# Reading a helical interface on an LXG domain-containing protein, one mutant at a time

The target was an LXG domain-containing protein from Eubacteriales, and the binder was an 80-residue minibinder.

Target sequence: MKANKRAKNARKQISDIYLEVAKLSDFLIELQLQAERAFVNQEDSHELADEYILLFQGITKAIEQCRQIGGGGF

Starting binder, the first reference: MEDEFDEEMDEFLNEFAREKIDFVSNIFRSAKELYIALMAALAKRSDTDDSEVSEDAKAIEKNLDKIDKILESLRELLDD

The predicted pose of the binder on its target:
Amino acid sequence: MKANKRAKNARKQISDIYLEVAKLSDFLIELQLQAERAFVNQEDSHELADEYILLFQGITKAIEQCRQIGGGGF
Amino acid sequence: MEDEFDEEMDEFLNEFAREKIDFVSNIFRSAKELYIALMAALAKRSDTDDSEVSEDAKAIEKNLDKIDKILESLRELLDD
Repeated sequence: MKANKRAKNARKQISDIYLEVAKLSDFLIELQLQAERAFVNQEDSHELADEYILLFQGITKAIEQCRQIGGGGF
Repeated sequence: MEDEFDEEMDEFLNEFAREKIDFVSNIFRSAKELYIALMAALAKRSDTDDSEVSEDAKAIEKNLDKIDKILESLRELLDD
């Protein structure tokens, strides 16, 4: 009863989830590019370099998590 | 036969995706706060408003909002 309902919803939702994850991954990649352009173009940005590196590494990890969802589905 | 395998696989993929999206959400929440603070600091330190920096900051804020909305949508799709 619950298992059948949950499985049916999961199958439909997995398709939608993959679509949204692809969008998420694209926006995360675009975010990194936008940030790199904005941050690199600032001559005074070196004072914030450590914080920027942590941000960049965190977003990179988020992109990898998105790839595992889409790529792990085979 | 194939229905039972697909059913178990779909449940596994949903749980797998939920765990990964929770991880992404936690990273993004912290990164968003840091990112907004970083962009505000860069804009403030420039005593002249560089229009390219201002446009980049606006584009970044729009992208952060889009990511927030996608994460909210994913949470609804996964279990809410």

Every structure here was a computed model, and whether each change helped or hurt binding was likewise a computational prediction, never checked by measurement.

## The late turns of helix 2, and V24 across from them

The first mutant carried R45Y/L74M. Together these changes were predicted to be severely damaging, so the reference stayed as it was. In the reference, binder R45, near the end of helix 1, formed a salt bridge with target E47. Binder L74, late in helix 2, lay against target I17, E20 and V21. The mutant's model never settled on a reliable placement, so its new contacts can't be read. Tyrosine has no charge to offer E47, which may have contributed, but the pair doesn't tell us which change did the harm.

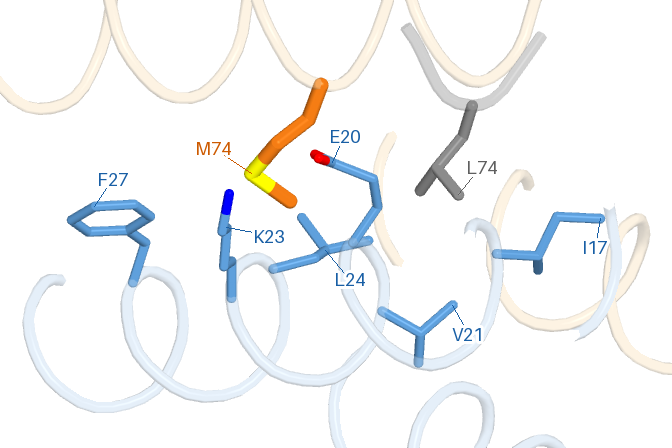
Close-up of L74M, laid onto the earlier design's pose, with the old side chain in gray, the new one in orange and target residues I17, E20, V21, K23, L24 and F27 in blue. These views use one predicted model apiece and draw its polar contacts as dashes; the discussion ignores those that don't recur across predictions.

Next came S73N, one residue earlier in helix 2. It was predicted to be tolerated, with no real gain, and was not carried forward. Binder S73 only grazed target E20, and N73 did the same. Some distance away, binder K20 lost its hydrogen bond and its packing with target Q65. The likely reason for the small effect is that one small polar side chain replaced another at the rim.

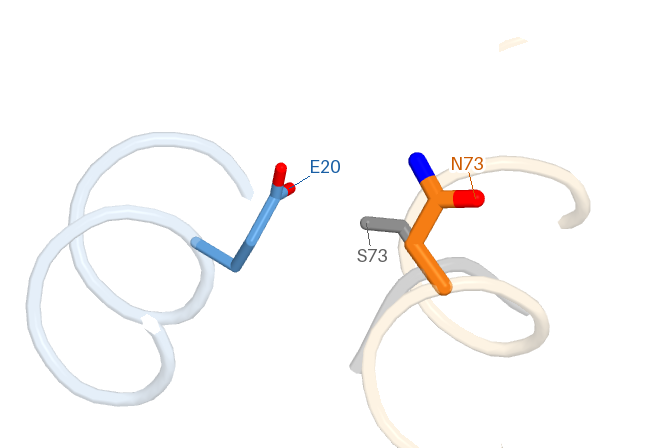
Close-up of S73N with target residue E20.

The third mutant was V24W, in the middle of helix 1. This one was predicted to be severely damaging, and the reference held. Binder V24 had nestled against target A62 and Q65. With tryptophan there, the model gave no dependable placement. Tryptophan is far larger than valine, so the space beside A62 and Q65 was probably too small for it.

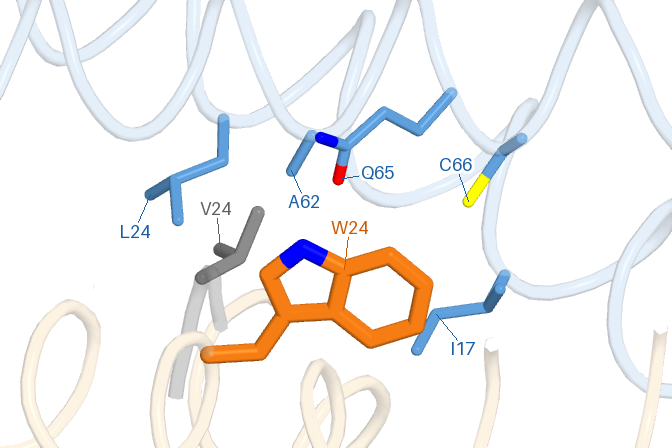
Close-up of V24W with target residues I17, L24, A62, Q65 and C66.

Then back to position 74, this time with L74I alone. It was predicted to be advantageous, and it became the new reference. Binder L74 had touched target I17, E20 and V21; I74 touched E20, V21 and L24. So contact with I17 was given up and contact with L24 was gained, while binder N63 lost its packing against target L31. Leucine and isoleucine are equally greasy and equal in size, so the gain probably came from shape, with the branch nearer the backbone suiting this spot.

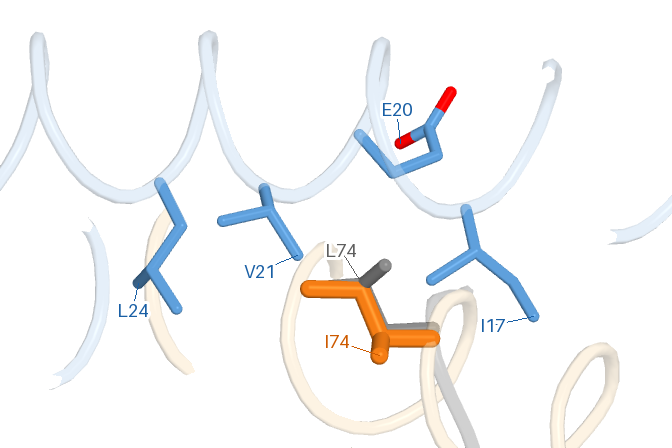
Close-up of L74I with target residues I17, E20, V21 and L24.

I70K followed, one turn earlier in helix 2. The prediction was damaging, and I70 stayed in the reference. Binder I70 had sat among target K23, L24 and F27. K70 kept L24 and F27 and formed a salt bridge with E20, which sounds like a good trade. But it also brought a positive charge close to target K23. That repulsion, along with the loss of a greasy side chain, may have outweighed the new salt bridge.

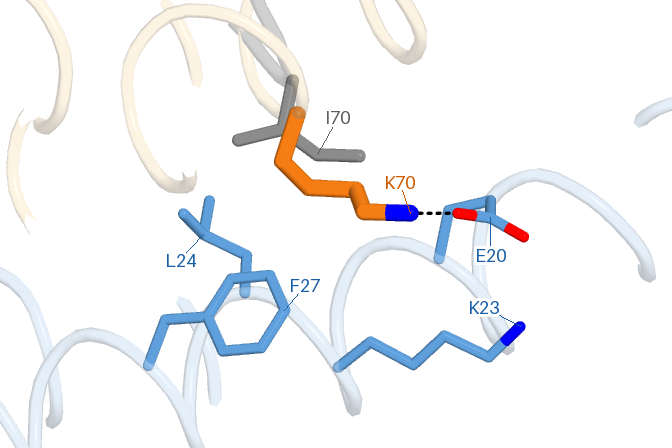
Close-up of I70K with target residues E20, K23, L24 and F27.

## The facing sides of the two helices

The next mutant combined I21V/I60M, one change in each helix. As a pair they were predicted to be severely damaging, and neither was kept. In the reference, binder I21 rested on target I69, and binder I60, early in helix 2, rested on target Q34. The mutant had no trustworthy modelled placement. Both changes swapped one hydrophobic side chain for another, so the contacts give no clear reason for so large a drop, and the blame can't be divided.

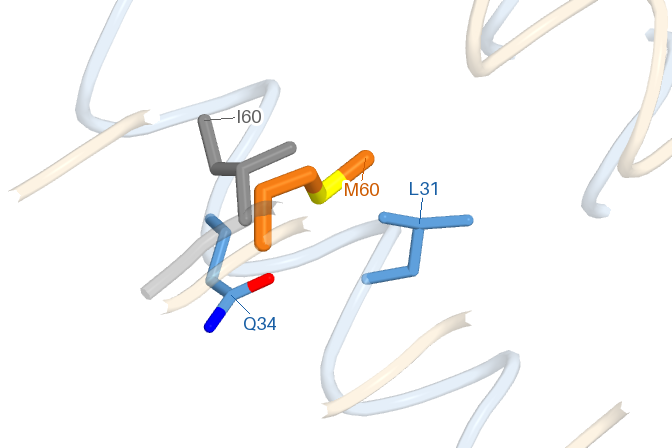
Close-up of I60M, laid onto the earlier design's pose, with target residues L31 and Q34.

A17K/L77H was another pair, again with one change per helix. It too was predicted to be severely damaging, and the reference was unchanged. Binder A17 had touched target I69, and binder L77, near the end of helix 2, had lain against target D16 and I17. Once more the model found no firm placement for the mutant. Putting polar side chains where hydrophobic ones had met I69 and I17 is a plausible cause, though the two changes were never separated.

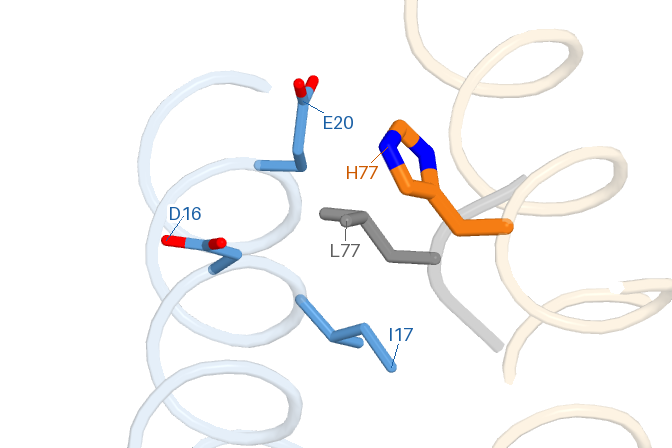
Close-up of L77H with target residues D16, I17 and E20.

I27R was a single change in the middle of helix 1. It was predicted to be damaging, so I27 remained. Binder I27 had covered target G58, K61 and A62. R27 held on to G58 only, and its positive charge came near that of K61. Binder A31 picked up a contact with target I59, evidently not enough to compensate. Like charges at K61 are the simplest explanation, and they echo what happened with I70K beside K23.

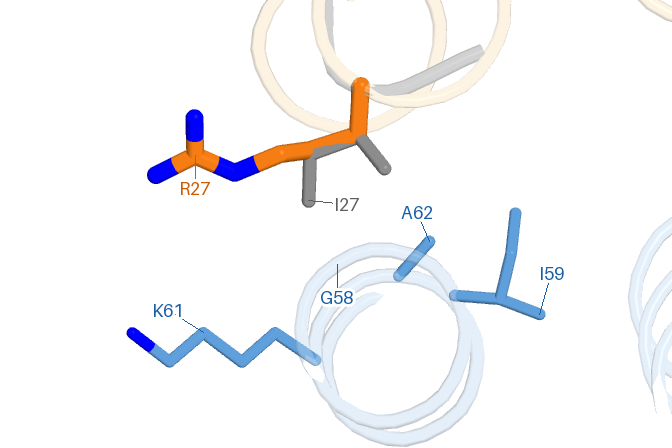
Close-up of I27R with target residues G58, I59, K61 and A62.

Position 24 then came up again, with V24L. Even this modest change was predicted to be severely damaging, and valine stayed in the reference. V24 still sat against target A62 and Q65, and the leucine mutant had no placement the model could stand behind. Leucine is only slightly larger than valine. Taken with V24W, this suggests that the spot has little room for anything bigger.

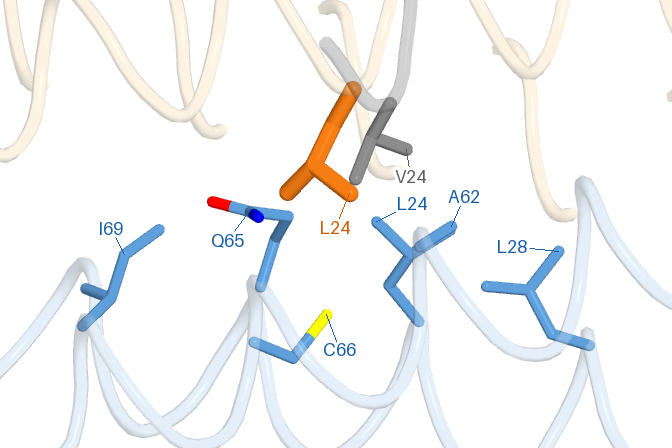
Close-up of V24L with target residues L24, L28, A62, Q65, C66 and I69.

## The binder's last residue and the first turns of helix 1

D80Q changed the very last residue of the binder, in the loop after helix 2. It was predicted to be advantageous and joined L74I in the reference. The contacts hardly help us here: D80 just brushed target Q13, and so did Q80. The change did remove a negative charge, but nothing in the modelled contacts shows why that should matter.

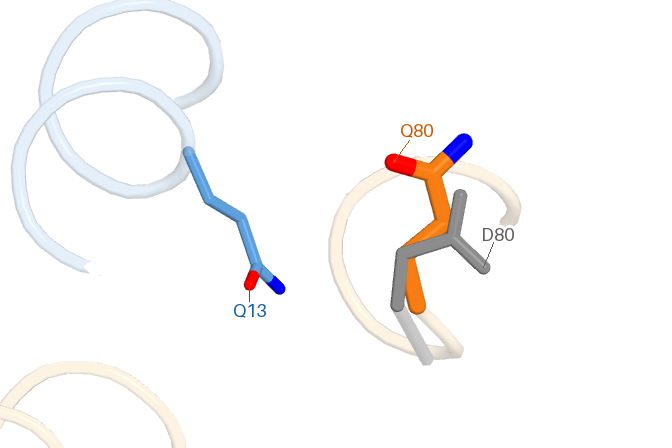
Close-up of D80Q with target residue Q13.

F16S, in the first half of helix 1, came next. The prediction was damaging, and F16 was retained. Binder F16 had lain against target Q68, whereas S16 had no lasting contact with the target at all. Binder K20 moved into contact with Q68 but lost its hydrogen bond to that residue, and binder L34 lost its contact with target E51. Serine is small and polar, so it probably couldn't replace the surface that phenylalanine had covered.

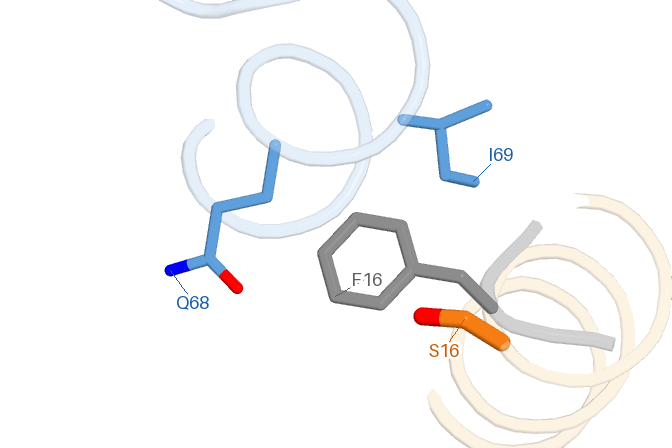
Close-up of F16S with target residues Q68 and I69.

## The central and outer stretches of helix 1

A31I was made near the middle of helix 1. It was predicted to be advantageous and was carried forward. Binder A31 had only skimmed target L55; I31 settled against L55, G58 and I59. Binder L38 also gained contact with L55, while K20 lost its packing on Q65 and L34 lost E51. The likely benefit is simple: a larger hydrophobic side chain covered hydrophobic target surface that alanine had been too small to reach.

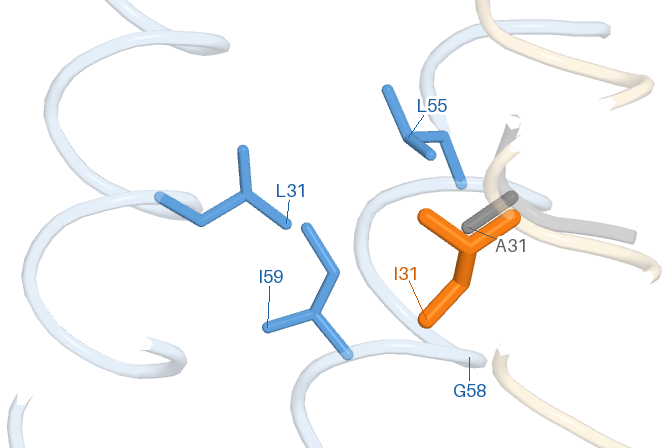
Close-up of A31I with target residues L31, L55, G58 and I59.

The F23I mutant was predicted to be tolerated, coming out level with the reference, and phenylalanine was kept. Both F23 and I23 lay against target Q65, and no other contact changed. It seems this position needed a hydrophobic side chain there, but not specifically an aromatic one.

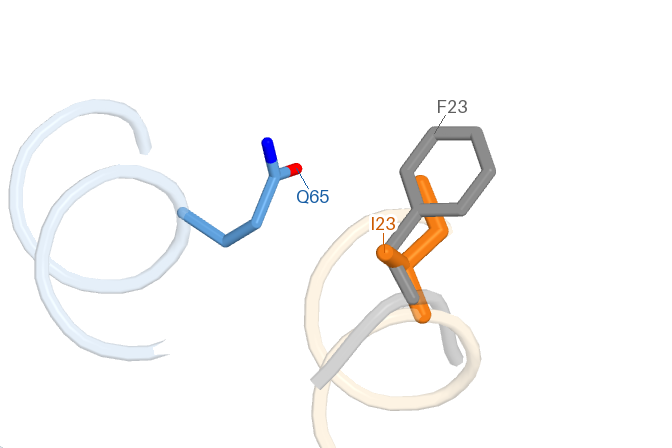
Close-up of F23I with target residue Q65.

N14L/L38I placed one change near the start of helix 1 and the other well along it. The pair was predicted to be advantageous, and both changes entered the reference. Binder N14 had barely met target I14 and I17, while L14 lay firmly against Q13 and I14. Position 38 went the other way: L38 had touched F39, L48, E51, Y52 and L55, and I38 kept only E51 and Y52. Elsewhere, binder D10 gained I14, D56 gained a hydrogen bond to N41, and Q80 now rested on Q13, while Y35 and M39 both lost F39. Leucine's greasy contact with I14 is a reasonable source of the gain, but the two changes were never tested apart.

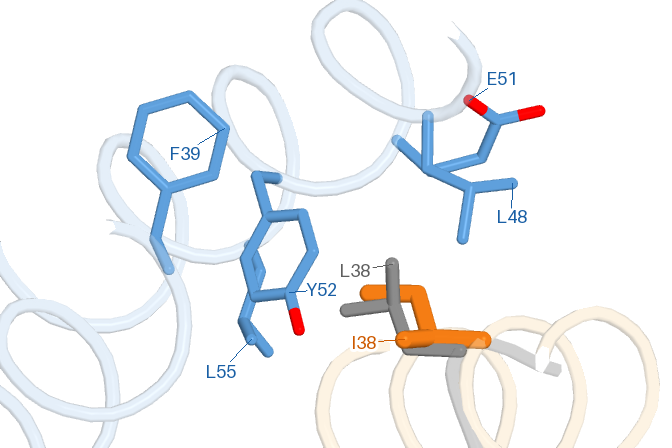
Close-up of L38I with target residues F39, L48, E51, Y52 and L55.

## The polar borders of both helices

I27N/I70Q returned to two positions already seen. Together the changes were predicted to be tolerated, and the reference kept both isoleucines. Binder I27 had covered target G58, K61 and A62, which N27 only grazed. I70 had touched E20, K23, L24 and F27; Q70 kept L24 and F27 and made hydrogen bonds to both the side chain and the backbone of E20. Binder L34 also regained E51. Unlike the lysine and arginine tried earlier, these side chains are neutral, so they avoided repulsion from K23 and K61, which may be why the pair held up.

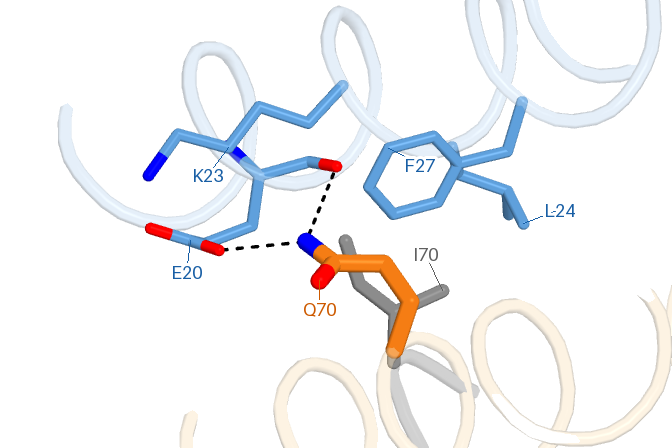
Close-up of I70Q with target residues E20, K23, L24 and F27.

N63E was a change toward the first half of helix 2. It was predicted to be tolerated, and asparagine stayed. Binder N63 had made hydrogen bonds to target Q34 and to the backbone of target F27, and had rested on L31. E63 lost both hydrogen bonds, kept L31, added contact with E30 and brought its negative charge close to E30's. Binder A59 gained contact with Q34. On these contacts alone a loss might have been expected, and they don't explain why none was predicted.

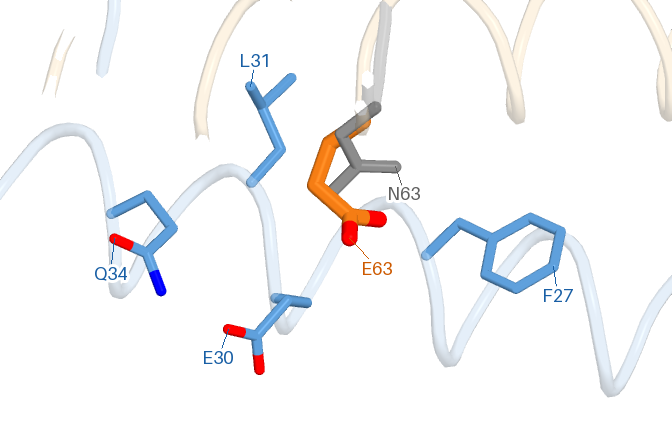
Close-up of N63E with target residues F27, E30, L31 and Q34.

K20Q, in helix 1, was also predicted to be tolerated, and lysine remained. Binder K20 had hydrogen bonds to target Q65 and Q68 and lay against Q68 and I69. Q20 kept the bond to Q65 and the contact with I69 but lost Q68. Binder V24 gained C66, I38 gained L55, and I70 lost E20. Glutamine is also polar and can hydrogen bond, which probably preserved enough of lysine's role.

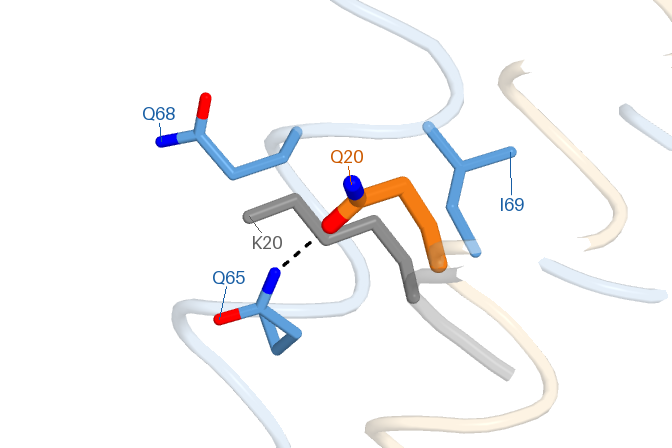
Close-up of K20Q with target residues Q65, Q68 and I69.

A17L came on the same helix, one turn earlier. It was predicted to be tolerated, so alanine was kept. Binder A17 had only brushed target I17 and I69, while L17 lay against I17 and Y18. Binder I38 gained L55 and N63 gained F27, but F16 and K20 both lost Q68, and I21 lost I69. The larger side chain's new contacts were probably offset by those losses.

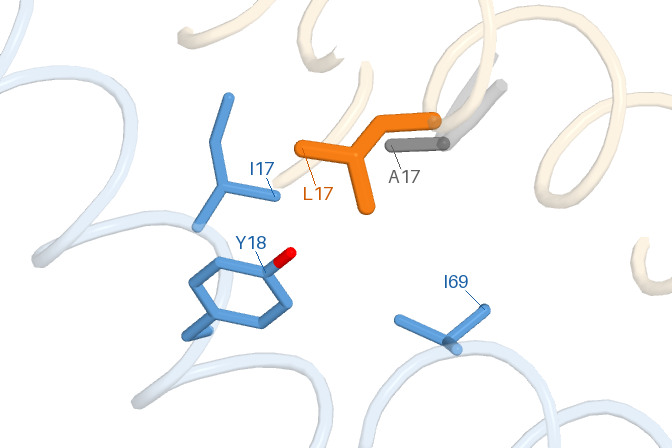
Close-up of A17L with target residues I17, Y18 and I69.

## The finished interface, and what this target wants

The overall best design was the reference at this point, carrying L74I, D80Q, A31I and N14L/L38I. It was predicted to be far better than the starting binder.

Final binder: MEDEFDEEMDEFLLEFAREKIDFVSNIFRSIKELYIAIMAALAKRSDTDDSEVSEDAKAIEKNLDKIDKILESIRELLDQ

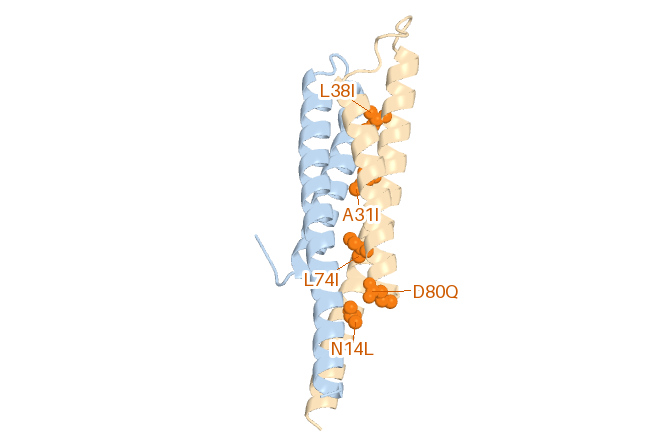
The whole final complex, with the target in pale blue, the binder in pale orange and the side chains that differ from the start as orange spheres.

What the predictions favored was a two-helix binder with a hydrophobic core and a neutral or well-matched polar border. On helix 2, position 74 favored isoleucine over leucine, against E20, V21 and L24. In the final model, L64, I67, L71 and L78 covered the greasy strip from L31 down to I17, though none of them was tested.

On helix 1, position 31 favored isoleucine, which reached L55, G58 and I59. Position 24 favored valine, with both larger replacements predicted to be severely damaging. Position 16 favored phenylalanine over serine, while position 23 accepted phenylalanine or isoleucine. L14 and I38 were favored as a pair, with their separate shares unknown.

The border was more forgiving. Position 20 accepted lysine or glutamine, position 63 asparagine or glutamate, position 73 serine or asparagine, and position 17 alanine or leucine. At the chain end, glutamine was favored over aspartate, for reasons the contacts left open.

The clearest thing to avoid was positive charge beside K23 or K61, at binder positions 70 and 27. Neutral asparagine and glutamine were tolerated there, though only as a pair. Like charge was not always costly, since E63 near E30 was tolerated. Oversized side chains at position 24 were the other clear hazard. The losses seen with R45Y/L74M, I21V/I60M and A17K/L77H are best read as cautions about the combinations, not as verdicts on any single change.